User: What chemical problem does this site on the PqqD family protein from Spirosoma pose for a 65-residue minibinder?

The target sequence is MIVNQYIISPAIVCENFDNEVIIVNMSRGHYYSLRDASFTIWQGLAAGLSPENLLAYLTTTYTVEENALHQPLRYFLDQLAMEGLIIEGTPAQVDTLPAPENRQAFTSPTLEIYTDMADLLALDPIHDVSPVEGWPIKK

The starting binder is EKVRLRIIEEEDGDYIIYYFEAEYEGRKIKRRIKRPSSRDSFNEIRIKFLLMILRFLRRSRREEQ

The predicted pose of the binder on its target:
């Protein structure tokens, strides 16, 4: 039984760029790039899949046995929660998403955590940047 | 390393056109975003530019590998 249900934290911002999502946690000055299985998991969470339904969805998307997914998925969700990208909450109760025609090879999801722009993210919160100049590095 | 960022706004009827130019380590990205001049906050547009800059940096770093 999965102990926790998750939703995307309302405190983060993110944007999809093709098959990649870029996520920012402004409070920590961290940003993240999710691709491959990590991207698929994030899209499922954003759509409202529970961890149980996400597990099932991954078996329709990737060539991988369900019993091989439990630990990688749990670990990745724990990483997302530790970074504050997901929080406990009741998902929208979506059962599944459209599956691709062909399953893809599975690579265990990893959370890439980037801190090399922490100063920009910390100094450029919404309330510290002028409307015309953009972020703190001026033209 | 610094990111050099330039944002120019231009009104176009019921729309605002944002011209975005970023440069990092000699690499350039230029983007043009046209949005309705409705109540989308200026901060929402700046967040989108931030996310584009971050993606640009990750792609640039991957190409160096």
């Amino acid at each position: 039984m999965i102990v926790n249900q998750y939703i995307i934290s309302p405190a983060i911002v993110c944007e999809n760029f093709d098959n990649e999502v870029i996520i920012v946690n402004m409070s920590r000055g961290h940003y993240y790039s999710l691709r491959d299985a990590s991207f698929t998991i994030w899209q499922g969470l954003a759509a409202g899949l529970s961890p149980e339904n996400l597990l099932a969805y991954l078996t329709t998307t990737y060539t991988v046995e369900e019993n091989a997914l439990h630990q990688p998925l749990r670990y990745f969700l724990d990483q997302l929660a530790m970074e504050g990208l997901i929080i406990e909450g009741t998902p929208a109760q979506v059962d599944t998403l459209p599956a691709p025609e062909n399953r893809q090879a599975f690579t265990s999801p990893t959370l890439e955590i980037y801190t090399d722009m922490a100063d920009l993210l910390a100094l450029d919160p919404i309330h510290d940047v002028s409307p015309v100049e953009g972020w703190p590095i001026k033209k | 390393e610094k990111v050099r960022l330039r944002i120019i706004e231009e009104e176009d009827g019921d729309y605002i056109i944002y011209y975005f130019e970023a440069e990092y380590e000699g690499r350039k990205i230029k983007r043009r975003i046209k949005r309705p001049s409705s109540r989308d906050s200026f901060n929402e547009i700046r967040i989108k530019f931030l996310l584009m800059i971050l993606r640009f940096l990750r792609r640039s770093r991957r190409e160096e590998q």

Reply: The site mixes hydrophobic side chains, including Phe17, Ile22, Tyr31 and Met117, with acidic ones such as Glu15, Glu20 and Asp116. A binder has to cover the greasy surface while accommodating the charges beside it. The starting design approaches mainly with its helix. All structures and binding outcomes here come from computation, not measurement. Each mutant is compared with the template, the best design so far, and mutations always refer to the binder.

User: What happens with Asn43Ile, Arg46Ile and Lys48Met in the helix?

Reply: Computed binding goes down sharply. In the template, Asn43 touches the target's Ile126, Arg46 hydrogen-bonds to that residue's backbone, and Lys48 pairs with target Glu15. Hydrophobic side chains cannot make those polar bonds, but the mutant has no reliable pose to show which change matters.

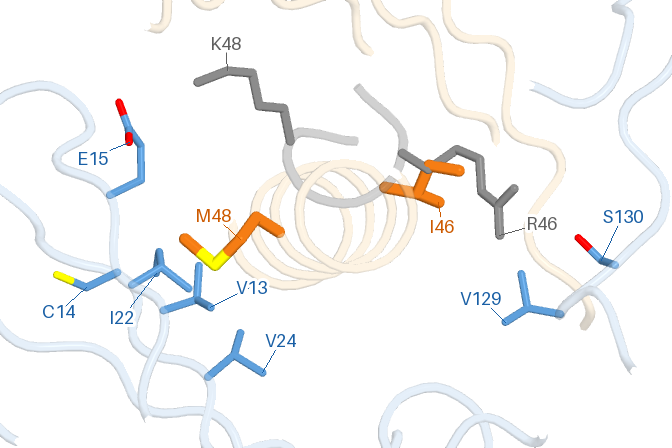
Arg46Ile and Lys48Met near target Glu15 and Val129, with old side chains gray, new ones orange and target residues blue. Only one of the repeated predictions is pictured each time, with dashes for its possible hydrogen bonds; the text goes by what most predictions agree on, which may be fewer bonds.

User: And Lys2Tyr, Glu9Phe and Arg55Val?

Reply: Computed binding goes down, and the placement becomes uncertain. Only Arg55 has steady contacts, covering the target's Phe17 and Ile22 and forming salt bridges with Asp18 and Glu20. Valine, short and uncharged, is a plausible culprit.

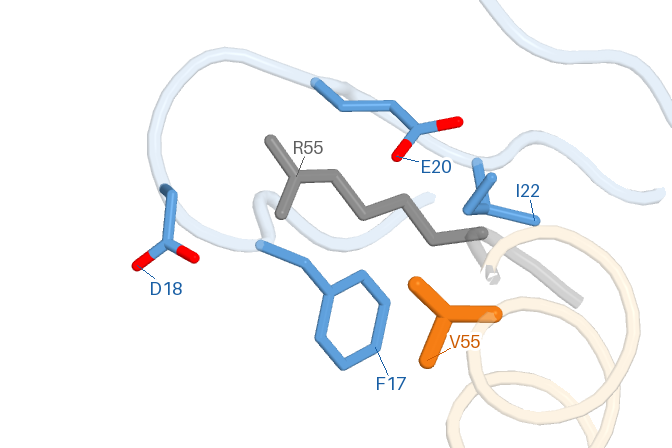
Arg55Val with target Phe17, Asp18, Glu20 and Ile22.

User: What about Ile7Ala and Arg31Lys, in the strands?

Reply: This pair also sends computed binding down. Ile7 only grazes the target's Gly134 and Trp135, and Arg31 has no lasting partner, so the contacts do not explain why the mutant fails to settle.

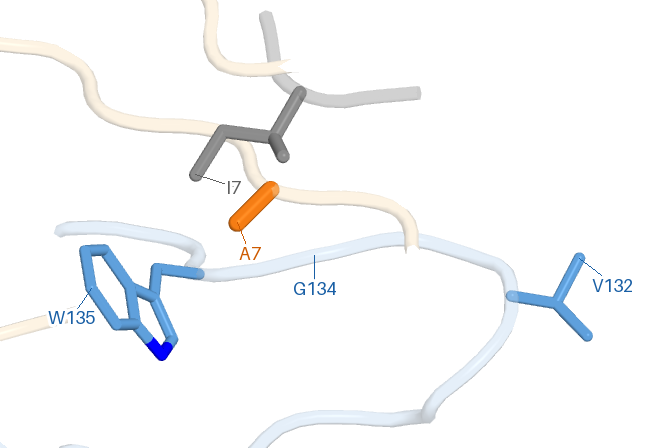
Ile7Ala near target Val132, Gly134 and Trp135.

User: Suppose Ile7Ala comes with Lys48Met.

Reply: Computed binding goes down a long way. Alanine shortens a side chain at the edge of the interface, while methionine removes the charge that pairs with target Glu15. No dependable pose emerges, and the two effects cannot be separated.

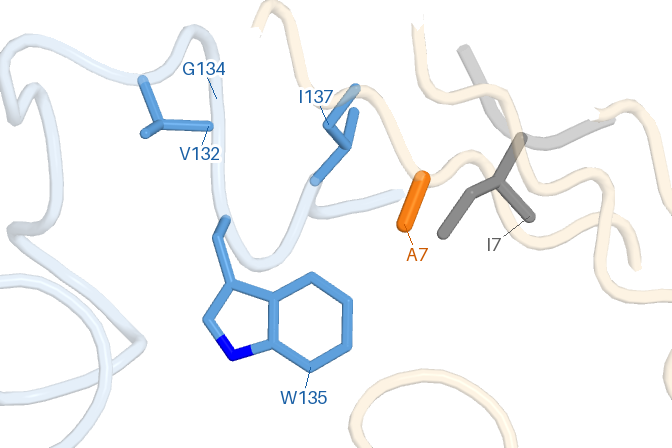
Ile7Ala beside target Gly134, Trp135 and Ile137.

User: How do Phe42Leu, Leu50Tyr and Arg58Leu fare?

Reply: Computed binding stays about level, so the template is unchanged. Position 42 has no steady contact either way. Tyr50 keeps the target's Leu121 but loses Met26 and Trp135. Leu58 still lies against target Tyr31 and Tyr114, without arginine's salt bridge to Asp116. The pose shifts, and a new bridge from binder Arg62 to target Glu112 may compensate.

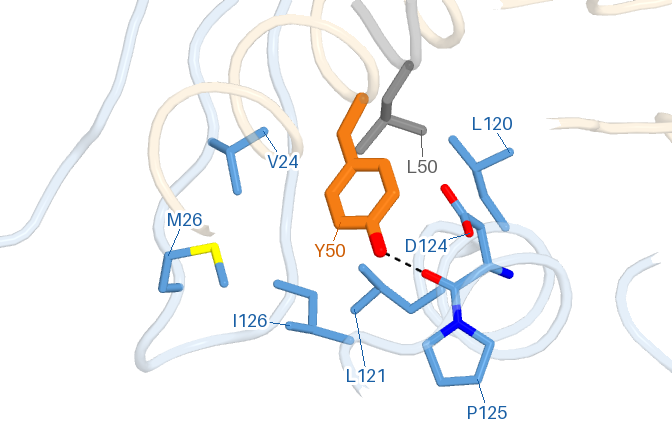
Leu50Tyr among target Val24, Met26 and Leu121.

User: What do Ile7Val and Arg58Tyr do?

Reply: They take computed binding far down, with no trustworthy pose. Valine only trims a marginal strand contact. Since leucine is tolerated at 58 in the previous mutant, I suspect the rigid ring fits poorly against the target's Tyr31 and Tyr114, more than that the charge is missed.

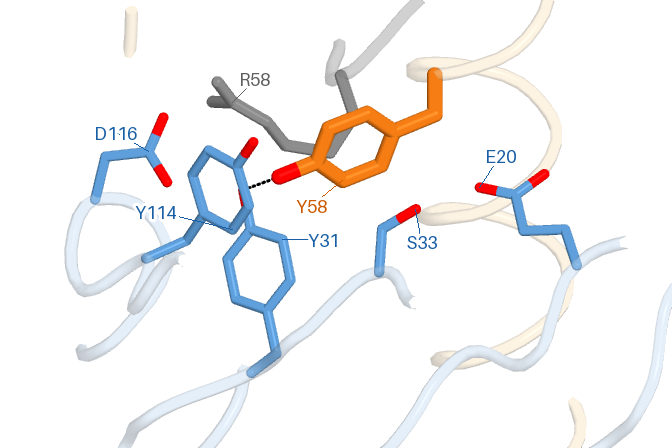
Arg58Tyr near target Tyr31, Tyr114 and Asp116.

User: And Ile7Ala with Leu57Arg?

Reply: Computed binding goes down steeply. Leu57 rests on the target's Met117, so arginine brings a charge to a hydrophobic contact. That may be costly here, though the pose is unresolved and position 7 changes too.

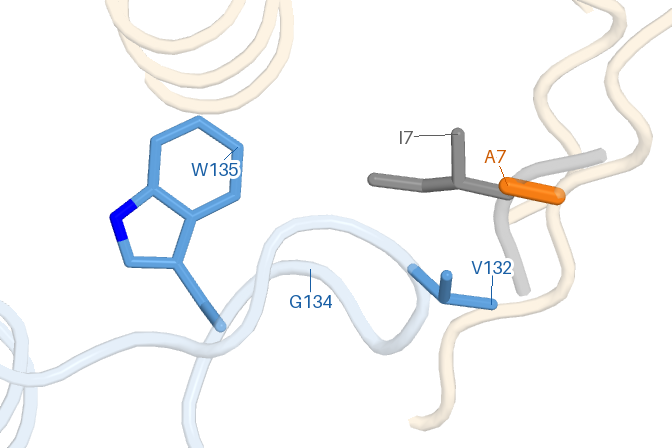
Ile7Ala laid onto the template's pose, near target Gly134 and Trp135.

User: What about Ile7Phe and Leu51Glu?

Reply: Down goes computed binding, by a wide margin. Leu51 nestles among the target's Cys14, Glu15, Phe17, Ile22 and Val24. Burying a carboxylate there, beside another acid, probably matters more than enlarging peripheral position 7, although the mutant gives no clear pose.

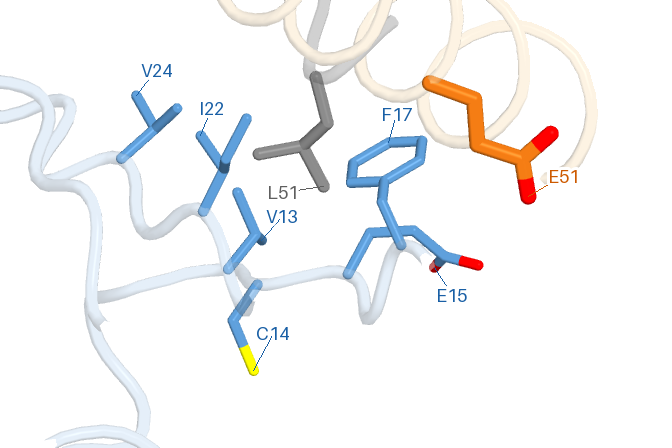
Leu51Glu amid target Glu15, Phe17, Ile22 and Val24.

User: How about Arg46Leu and Leu57Lys?

Reply: Computed binding again goes down heavily. Leucine cannot supply Arg46's hydrogen bond to the backbone of target Ile126, and lysine replaces a greasy partner for target Met117. Either could explain the loss of a defined pose.

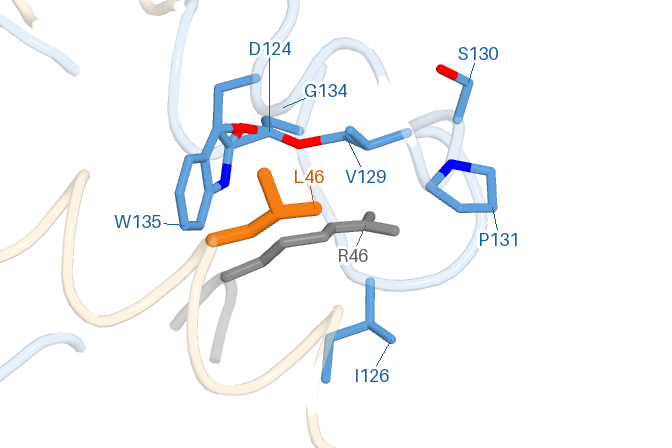
Arg46Leu laid onto the template's pose, near target Ile126 and Val129.

User: What comes of Ile45Val and Phe49Tyr?

Reply: Computed binding holds roughly steady. Neither helix position touches the target consistently, before or after, which may be why these conservative swaps are tolerated despite a shift in pose. The starting design remains the template.

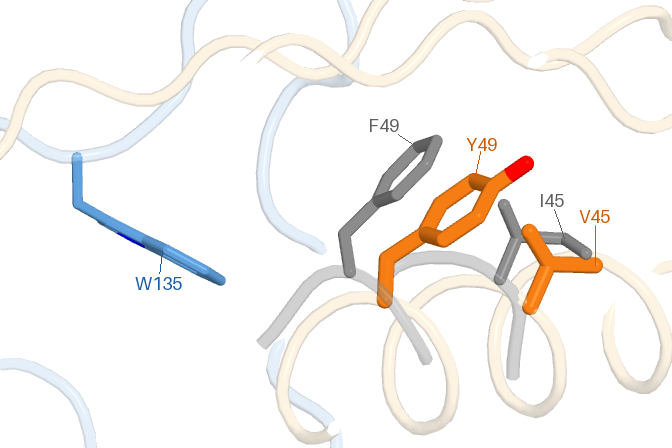
Phe49Tyr and Ile45Val, shown with target Trp135.

User: And Asn43Lys with Leu54Ala?

Reply: Computed binding goes down severely, leaving the placement in doubt. Leu54 fills the space between the target's Ile22, Tyr31 and Met117, where alanine would likely leave a cavity. Lysine also alters the contact with target Ile126, so the blame may be shared.

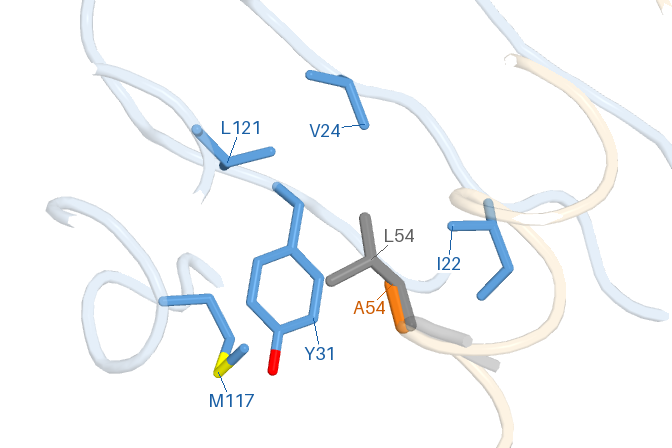
Leu54Ala laid onto the template's pose, among target Ile22, Tyr31 and Met117.

User: What happens with Leu5Lys and Arg55Tyr?

Reply: Computed binding goes up, and this mutant becomes the template. Lys5, in the first strand, keeps leucine's contact with target Trp135. Tyr55 gives up the salt bridges but lies against the target's Phe17, Glu20 and Ile22, suggesting that a large side chain matters more here than charge. Binder Leu51 also reaches target Val13, and Arg58 gains a hydrogen bond to target Tyr114. Neither mutation is tested alone.

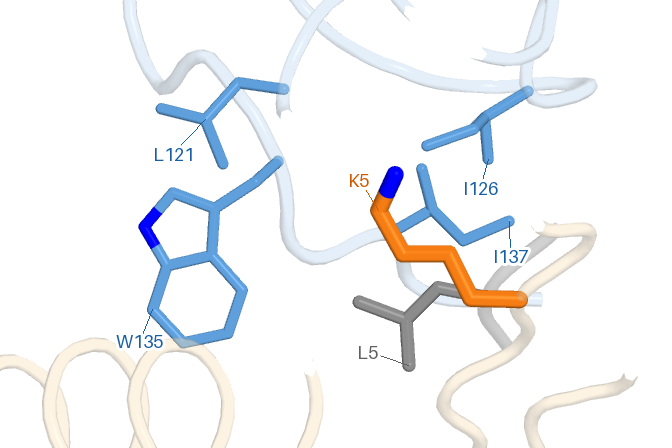
Leu5Lys near target Ile126, Trp135 and Ile137.

User: What do Ile7Ala and Lys48Met do on this template?

Reply: Now computed binding goes up greatly, and both are carried forward. Position 7 has no steady contact before or after, while Met48 leans against target Glu15 in place of the salt bridge. The pose shifts: binder Arg31 takes over the pairing with Glu15, and Ile29 meets target Phe17. Target Trp135 trades the binder's Lys5 and Leu50 for its Glu21. This same pair does badly on the starting design, so its effect appears to depend on Lys5, Tyr55 or both.

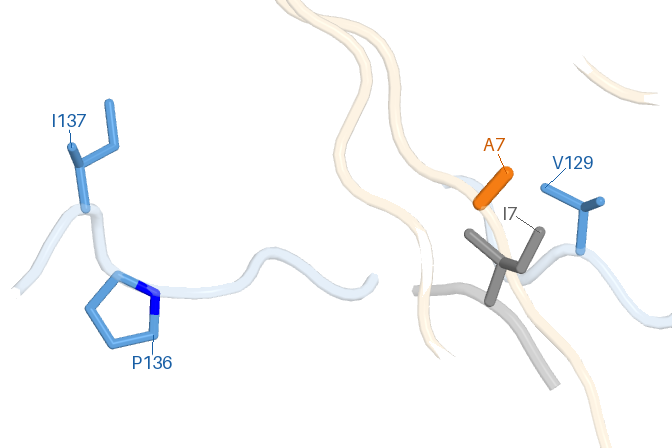
Ile7Ala with target Val129, Pro136 and Ile137.

User: And Tyr19Ile with Arg58Thr?

Reply: Computed binding goes down a great deal. Tyr19, in the second strand, touches the target's Trp135 and Ile137, and isoleucine loses that hold. Thr58 stays against target Tyr31 and Tyr114 but lacks the hydrogen bond to the latter. As the pose moves, binder Leu50 and Leu54 part from target Val24 and Ile22, respectively, suggesting a looser central fit.

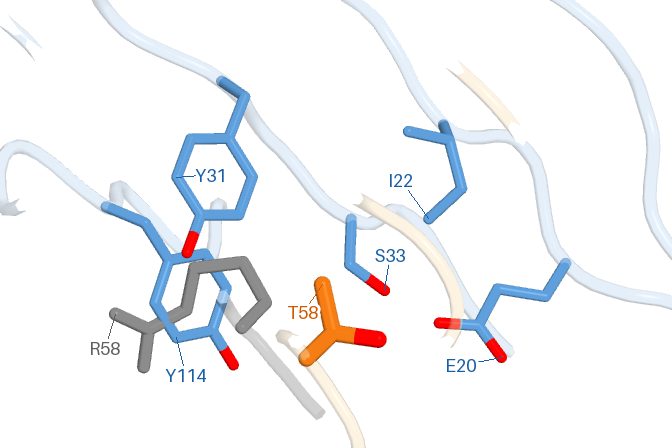
Arg58Thr near target Ile22, Tyr31 and Tyr114.

User: How do Ala7Glu and Glu21Tyr turn out?

Reply: They push computed binding far down. Glu7 just brushes target Val129, and Tyr21 adds target Pro136 to the existing Trp135 contact. However, the binder shifts, pulling its Ile29 off target Phe17 and its Arg31 off Glu15 and the Asn16 backbone. Those losses seem to outweigh the gains.

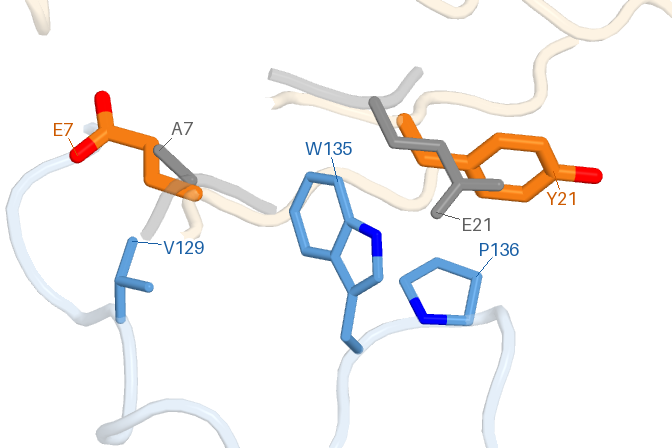
Ala7Glu and Glu21Tyr near target Val129, Trp135 and Pro136, with the old binder laid onto the new pose.

User: What about Arg58Tyr and Arg61Glu?

Reply: Computed binding goes down drastically, and no pose is convincing. Tyrosine again displaces the arginine lying against the target's Tyr31 and Tyr114. Glutamate turns Arg61's attraction to target Asp116 into likely repulsion.

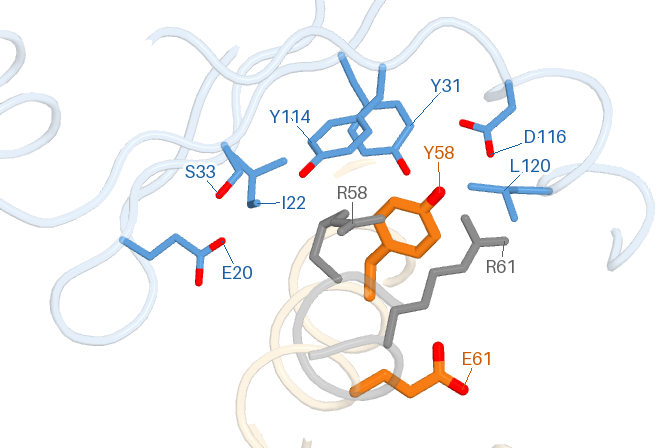
Arg58Tyr and Arg61Glu laid onto the template's pose, near target Tyr31, Tyr114 and Asp116.

User: And Leu51Tyr with Arg61Val?

Reply: Here too computed binding goes far down. Tyrosine may be too bulky for Leu51's niche among the target's Val13, Phe17 and Ile22, and valine cannot pair with target Asp116. Without a settled pose, both explanations are tentative.

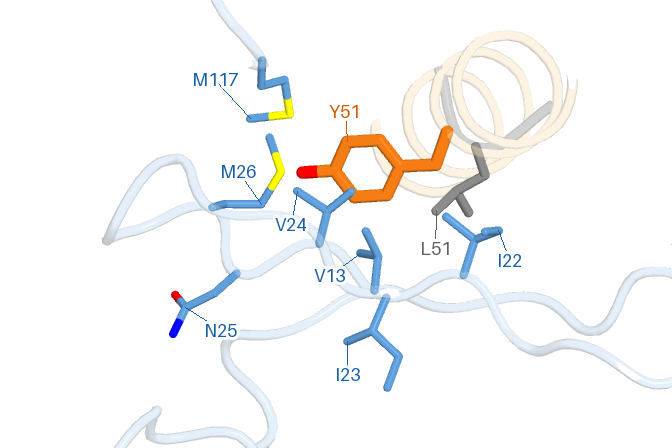
Leu51Tyr laid onto the template's pose, near target Val13, Ile22 and Val24.

User: What do Arg6Trp and Arg32Glu do in the strands?

Reply: They bring computed binding down. Trp6 keeps arginine's contact with target Trp135 but loses the salt bridge to Glu133, and Glu32 loses a faint touch on target Ile137. Both remove positive charge, which may be unhelpful near an acidic surface. New contacts from binder Val3 and Ile53 to target Leu123 do not make up the difference.

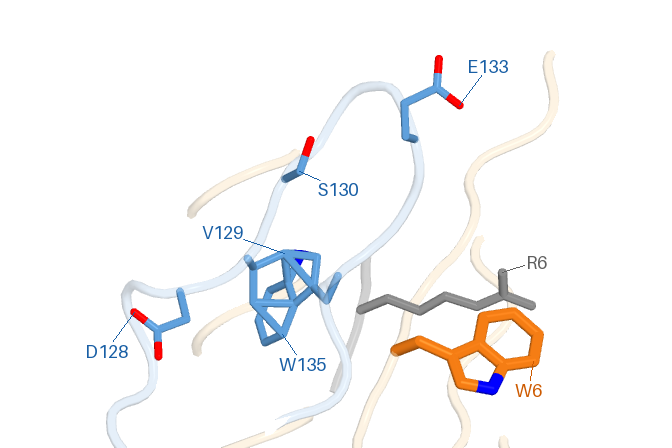
Arg6Trp near target Asp128, Glu133 and Trp135.

User: How do Ile53Thr, Leu57Arg and Arg61Lys fare?

Reply: Computed binding goes up, making this the new template. Thr53 touches target Asp124, whereas isoleucine has no steady partner. Arg57 keeps leucine's contact with target Leu120 and adds a salt bridge to Asp124. Lys61 preserves the pairing with target Asp116, and binder Phe49 gains target Ile126. In the earlier mutants with a charge at 57, that position starts against target Met117, so its different surroundings may explain the contrast. No single mutation can be credited.

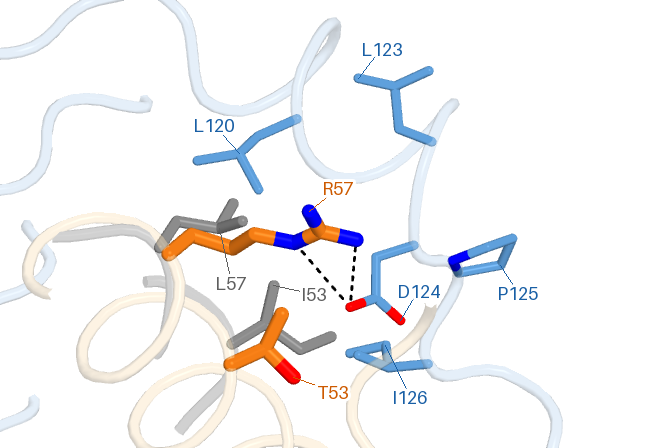
Leu57Arg and Ile53Thr near target Leu120, Leu123 and Asp124.

User: Which design comes out best overall?

Reply: That last mutant, with computed binding far above the start and a confidently predicted interface. It carries Leu5Lys, Ile7Ala, Lys48Met, Ile53Thr, Arg55Tyr, Leu57Arg and Arg61Lys.

Its sequence is EKVRKRAIEEEDGDYIIYYFEAEYEGRKIKRRIKRPSSRDSFNEIRIMFLLMTLYFRRRSKREEQ

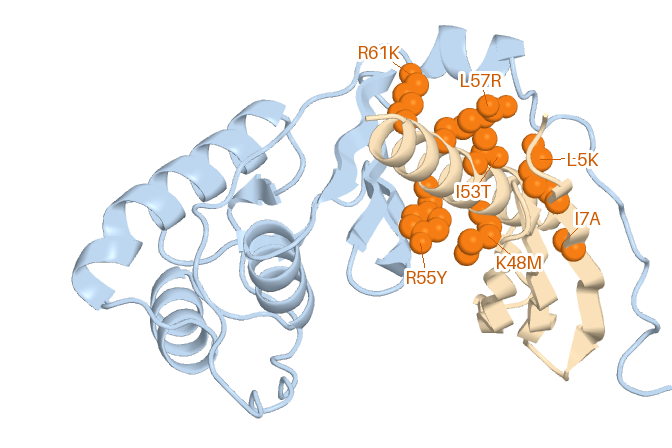
The whole final complex, with the target pale blue, the binder pale orange and side chains that differ from the start as orange spheres.

User: So what does this target want from a binder?

Reply: The predictions favor a hydrophobic helix face, with binder Leu50, Leu51 and Leu54 covering the target's Val13, Phe17, Ile22, Val24, Tyr31 and Met117. Beside them, they favor tyrosine at 55 against target Phe17 and, in that setting, methionine at 48, with binder Arg31 answering Glu15.

Around the rim they favor long, basic side chains: binder Lys5 and Arg57 for target Asp124, Lys61 for Asp116, and Arg62 for Glu20. Arg58 suits the target's Tyr31 and Tyr114, and Arg46 lies against its Ile126.

They argue against an acid or a large ring at binder position 51, alanine at 54, valine at 55, tyrosine or threonine at 58, and removing the positive charge at 46 or 61. Each warning comes from combined mutations, and context matters, since a change that lowers computed binding on one template can be part of a gain on another.